The target is a GNAT family acetyltransferase from Prevotellaceae, possibly one domain of the full protein, and the binder is a nanobody. All structures here are predictions, and changes in binding are judged by computation rather than by experiment.

Target sequence: MQIKQEEKPTSGRFVAFENGVEIGQMEYEWDDKERFAITHTLVGKAYEGRGVARALLDEAVAYARQNNKKIRAVCSYVVAQFARHRAYDDVNSSK

Starting nanobody: EVQLVESGGGLVQAGGSLRLSCVASGITDGLYYMAWYRQPPGNERDWVATISRRSISYADSVKGRFTVSRDNAKNTLYLQMNSLEPEDTATYYCWDIYNAIWGQGTLVTVSS

Residues are numbered sequentially along each chain, without an antibody numbering scheme. The nanobody sits against the target's strands and neighboring loops. In CDR1, Y33 lies across target E22, G24, Q25 and L42. CDR2 faces target E6, K8, R13, E22, Q25, E27 and H40, while CDR3 runs from target V21 to the loop at K45. Framework residues Y37 and W102 also rest on target V21.

## Variant 1: S55D/S57Y

Both mutations fall in CDR2, where S55 hydrogen-bonds to target E27 and S57 to target E6 and R13. The pair is computed to be favorable and becomes the running best. D55 forms a salt bridge with target K8, and Y57 packs against target E6, K8 and R13. Charge pairing and a broad ring laid against long side chains could both help, though their contributions cannot be separated.

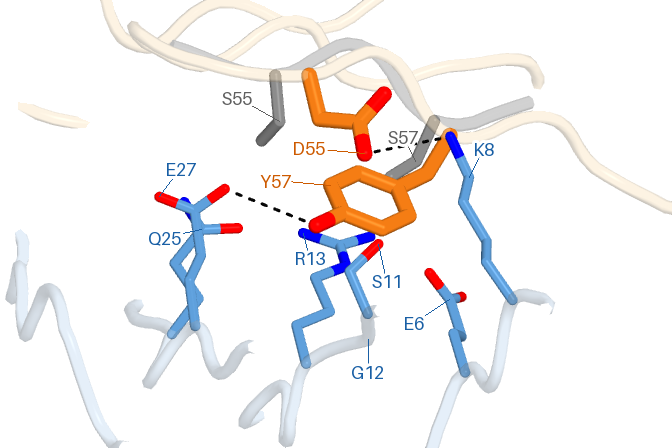
S55D and S57Y near target E6, K8, R13 and E27, with old side chains in gray, new ones in orange and target residues in blue. Dashes in these pictures mark polar contacts in a single prediction; a bond that most other predictions lack is treated as absent in the text.

## Variant 2: Y57E/W95Y

Y57 rests on target E6, K8 and R13, while W95 in CDR3 packs against target V21 and hydrogen-bonds to the E22 backbone. This variant underperforms in silico by a wide margin. E57 pairs with target K8 but sits close to the similarly charged E6. Y95 keeps the V21 contact without the backbone bond. Repulsion, the missing bond or both may be responsible.

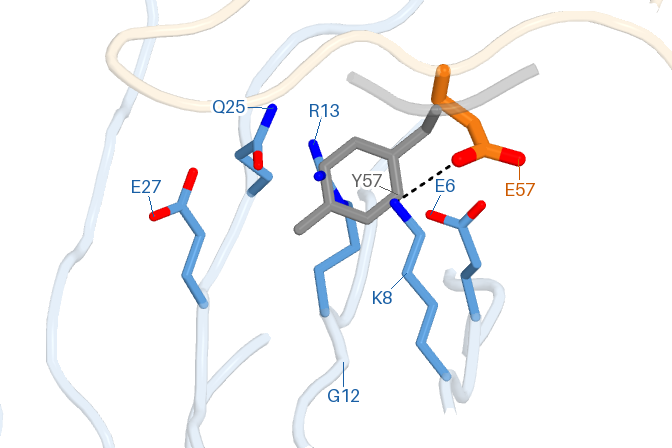
Y57E beside target E6, K8, R13 and E27.

## Variant 3: I56T/A100S

I56 in CDR2 bonds to target K8 through its own backbone, and A100 in CDR3 only grazes target A46. Together the mutations outperform the running best in silico, and both are carried forward. T56 keeps the backbone bond, while S100 packs against target A46 and hydrogen-bonds to its backbone. A small hydroxyl reaching the loop is a plausible source of the gain, but T56 may also contribute.

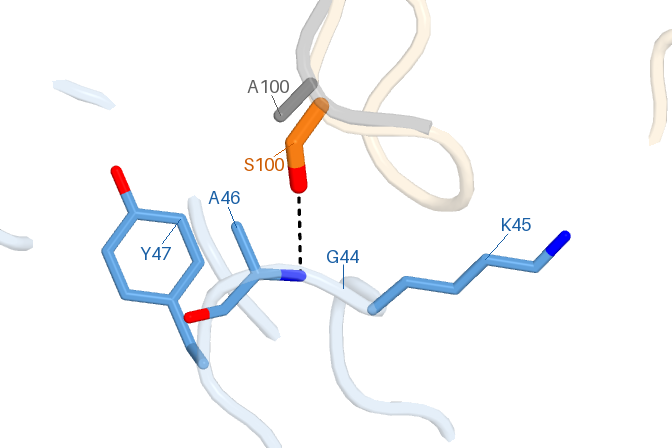
A100S beside target G44, K45, A46 and Y47.

## Variant 4: Y57L/I97L

In the running best, Y57 packs against target K8 and R13 and hydrogen-bonds to E27. I97 in CDR3 lies on target E22 and I23. The computed effect is unfavorable. L57 touches target E6 and R13 but cannot bond to E27. L97 extends its contacts to target G24 and L42, while binder Y33 loses its bonds to the G24 and Q25 backbone. The leucine may be intruding on space that Y33 uses.

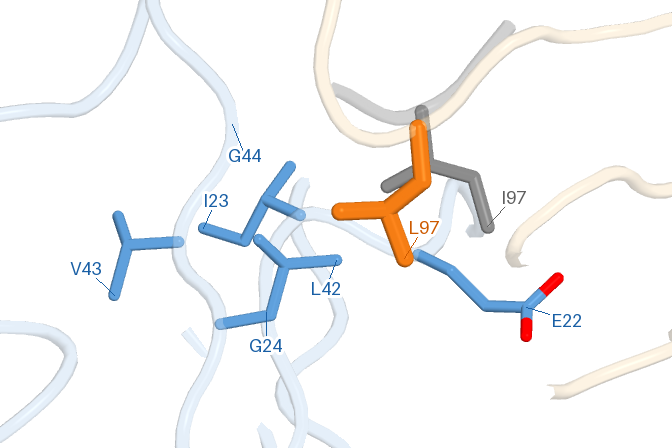
I97L among target E22, I23, G24 and L42.

## Variant 5: R54G/Y57S

R54 in CDR2 forms a salt bridge with target E29 and leans on H40, and Y57 spans target K8, R13 and E27. The variant underperforms in silico. G54 makes no lasting contact, and S57, the starting residue restored, offers just a hydrogen bond to target E6. Shrinking both side chains probably leaves too little of CDR2 against the target.

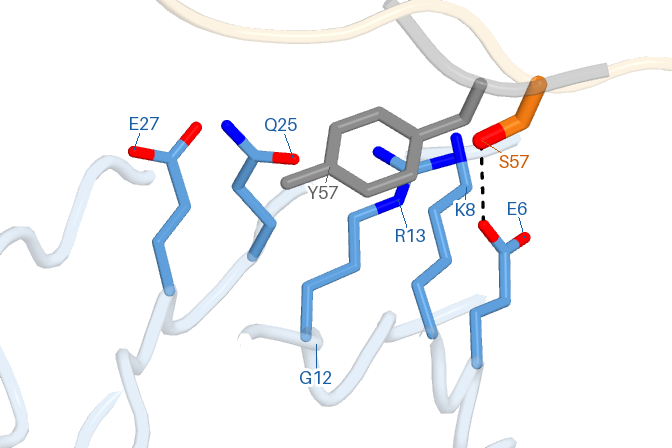
Y57S near target E6, K8, R13 and E27.

## Variant 6: D55T

This single mutation replaces the aspartate that forms a salt bridge with target K8. It is computed to be strongly unfavorable. T55 finds no stable partner, the nanobody shifts position, and binder Y33 loses its hold on target E22 and the G24 backbone. The charge pair likely helps keep this design in place, although the starting design occupies the site with a neutral serine here.

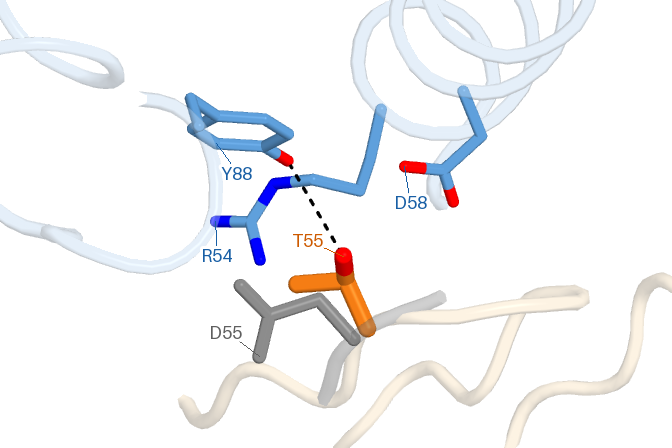
D55T with the old binder laid onto the new pose, shown with the target's R54, D58 and Y88.

## Variant 7: Y33F/Y98D

Y33 hydrogen-bonds to target E22 and the backbone of G24 and Q25, and packs against all three and L42. Y98 in CDR3 lies on target L42 and K45, with a backbone-to-backbone bond to K45. In silico, the pair underperforms severely. The prediction gives no reliable placement, so new contacts cannot be read. Losing a hydroxyl at one position and a ring at the other may weaken two anchors at once.

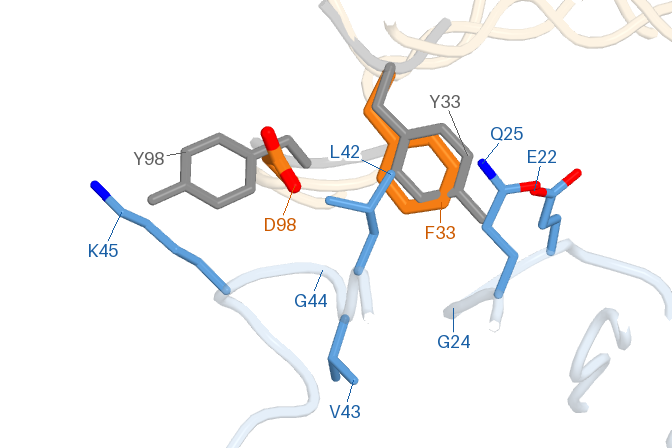
Y33F and Y98D with target E22, G24, Q25, L42 and K45.

## Variant 8: S52K/W95M

S52 in CDR2 hydrogen-bonds to target E27, and W95 contacts target V21 and the E22 backbone. The result is computed to be highly unfavorable. K52 gains a salt bridge with target E27 and touches L42, while M95 keeps only V21. The binder moves, and its D55 loses the salt bridge with target K8. The long lysine may force this move, or the missing tryptophan may permit it.

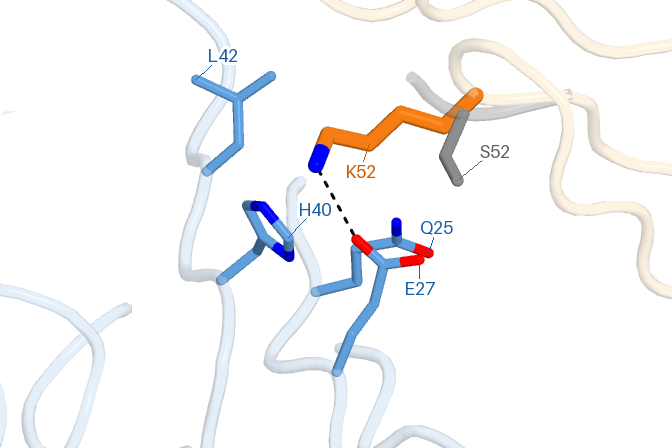
S52K near target Q25, E27, H40 and L42.

## Variant 9: T50V

T50 in CDR2 packs against target R13 and hydrogen-bonds to E22. Valine at this position underperforms drastically in silico, and the complex can no longer be modelled with confidence. Valine has nearly the shape of threonine, with a methyl in place of the hydroxyl. The inference is that the hydrogen bond to target E22 matters, and shape alone cannot replace it.

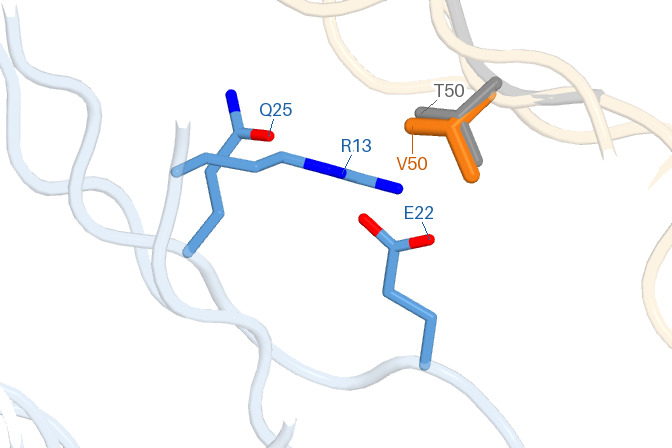
T50V laid onto the earlier design's pose, beside target R13, E22 and Q25.

## Variant 10: Y32K

Y32 in CDR1 touches target L42 in the starting design but has no consistent contact in the running best. The mutation is computed to be favorable, and this variant takes over as the running best. K32 makes no lasting contact either, although binder Y37 regains a bond to the target G20 backbone. The contacts do not clearly explain the gain.

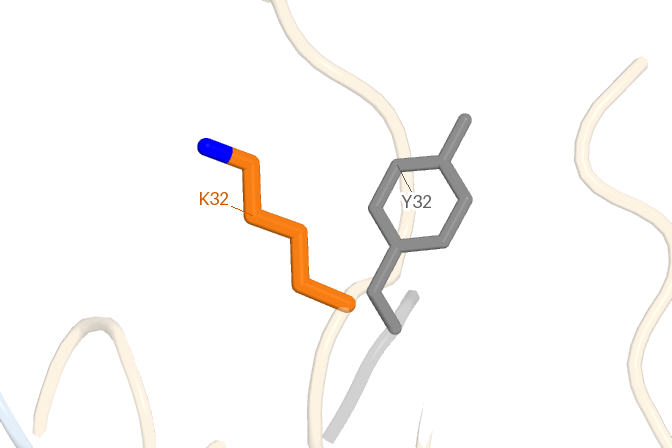
Y32K, with no target residue close enough to be drawn.

## Variant 11: Y33E

Y33 still lies across target E22, G24, Q25 and L42, making side-chain and backbone hydrogen bonds. With glutamate here, the design falls far behind the running best in silico. E33 bonds to target Q25 and H40 and touches L42, but gives up E22 and the backbone bonds. It also brings a negative charge near target E27. This acidic stretch seems to suit a neutral, hydrogen-bonding ring much better.

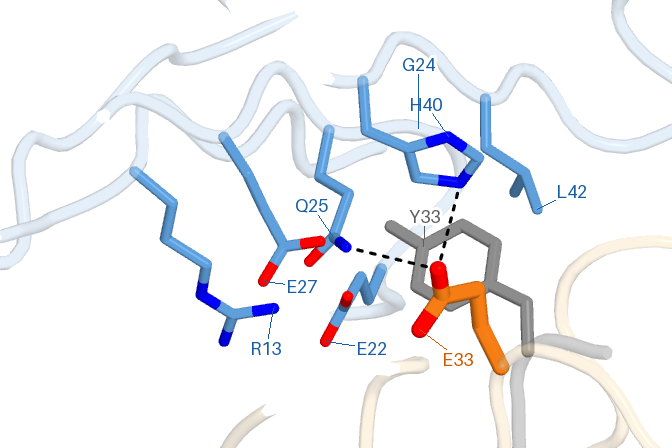
Y33E among target E22, G24, Q25, E27, H40 and L42.

## Variant 12: R54S/Y57T

R54 now packs against target E27 and H40, while Y57 covers target K8 and R13 and bonds to E27. These mutations are computed to be very unfavorable. S54 hydrogen-bonds to target E27 and T57 to R13, but the packing at both positions disappears. As in variant 5, small residues appear unable to replace the surface that the two large ones provide.

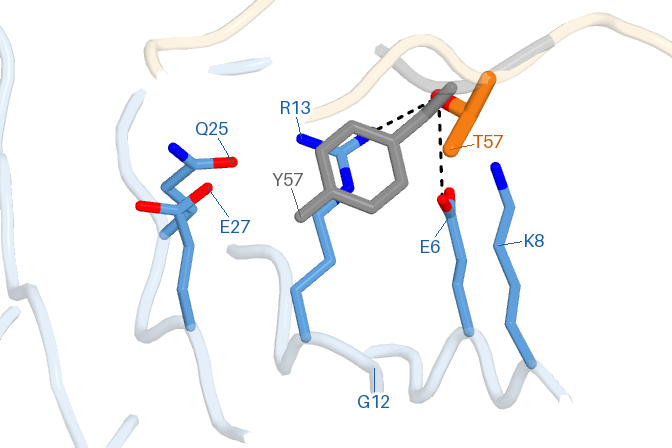
Y57T near target E6, K8, R13 and E27.

## Variant 13: Y33F/S52T

Y33 bonds to target E22 and the G24 and Q25 backbone, and S52 bonds to target E27. The variant underperforms heavily in silico. F33 retains only packing on target Q25 and L42, and T52 merely brushes R13 and Q25. Binder Y57 also loses its bond to target E27. The missing tyrosine hydroxyl is a likely cause, though the extra methyl at 52 may share the blame.

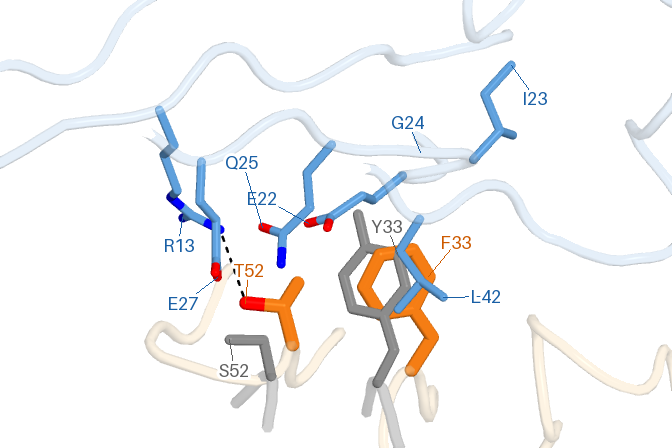
Y33F and S52T with target R13, E22, Q25, E27 and L42.

## Variant 14: Y57Q/Y98F

Y57 contacts target K8, R13 and E27, and Y98 contacts target L42 and K45. Changing both is computed to be sharply unfavorable. Q57 packs only against target E6. F98 preserves the packing and backbone bond with target K45 but loses L42. The larger loss of contact is at 57, which suggests a cause without isolating it.

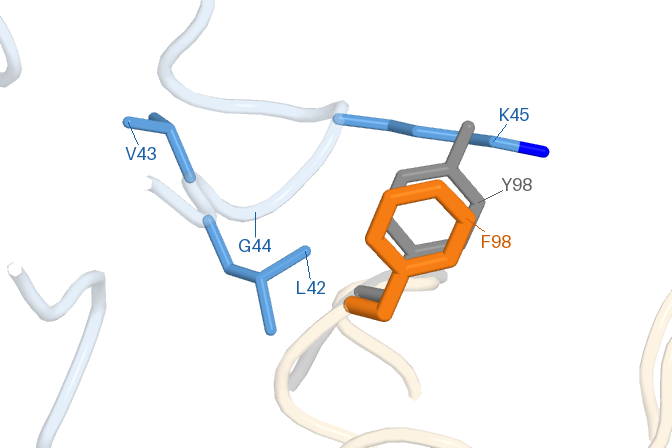
Y98F beside target L42, V43, G44 and K45.

## Variant 15: T56Y/W95L

T56 bonds through its backbone to target K8, while W95 rests on target V21 and bonds to the E22 backbone. This combination greatly underperforms in silico, with no dependable binding geometry predicted. Leucine lacks tryptophan's ring NH, so the result fits the loss of that backbone bond in variants 2 and 8. Bulk at 56 could also be at fault.

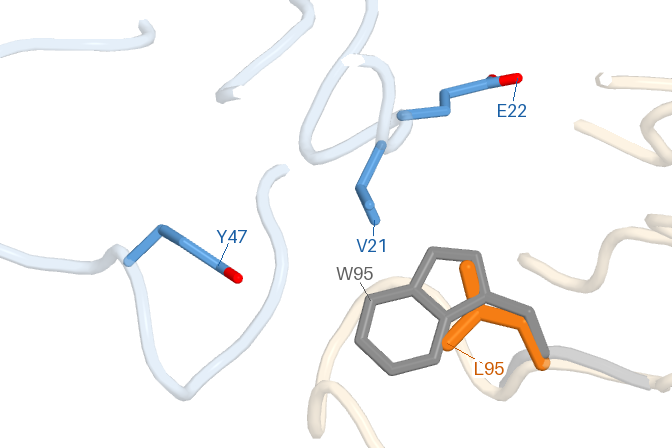
W95L laid onto the earlier design's pose, near target V21, E22 and Y47.

## Variant 16: Y33W/Y98F

Y33 bridges target E22, G24, Q25 and L42, and Y98 packs against target L42 and K45. The computed outcome is strongly unfavorable. W33 covers target I23, G24, Q25 and L42 and bonds to Q25, but lacks tyrosine's bonds to E22 and the backbone. F98 again holds only target K45. A larger ring apparently does not make up for those bonds, though F98 may add to the loss.

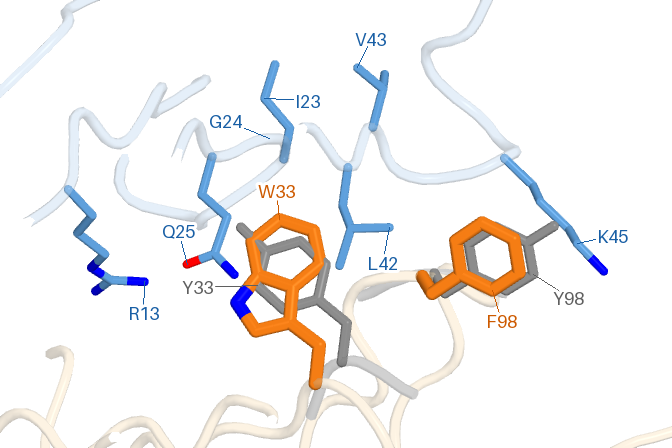
Y33W and Y98F with target I23, G24, Q25, L42 and K45.

## The overall best design

Variant 10 is the overall best. It carries Y32K/S55D/T56 in place of I56/S57Y/A100S, has a confidently predicted interface, and far outperforms the starting design in silico.

Final nanobody: EVQLVESGGGLVQAGGSLRLSCVASGITDGLKYMAWYRQPPGNERDWVATISRRDTYYADSVKGRFTVSRDNAKNTLYLQMNSLEPEDTATYYCWDIYNSIWGQGTLVTVSS

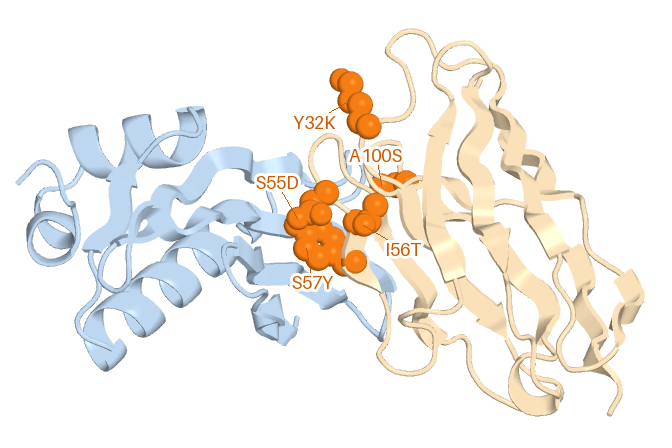
The final complex, with the target in pale blue, the binder in pale orange and side chains that differ from the start as orange spheres.

## What this target wants

The predictions favor neutral hydrogen-bond donors around target E22 and the adjoining strand. Binder Y33 supplies a ring and hydroxyl, T50 a small hydroxyl, and W95 a ring over target V21 with a bond to the E22 backbone. Single mutations support Y33 and T50, while the case for W95 rests on paired changes. Binder Y37, I97 and W102 complete this patch.

In CDR2, the predictions favor an aspartate at 55 opposite target K8 and a tyrosine at 57 across K8, R13 and E27. The best design also keeps a small serine at 52 and a long arginine at 54. In CDR3, Y98, N99 and S100 hold the target's K45 and A46 loop. Lysine at 32 is favored for reasons that remain unclear.

The changes to avoid, by these predictions, are removing the hydroxyl at 33 or 50, dropping the charge at 55, shrinking 54 and 57 together, and placing acidic side chains close to target E6 or E27. A new salt bridge or extra packing does not bring a computed gain in the variants that also give up the hydrogen bonds to the target's strand backbone.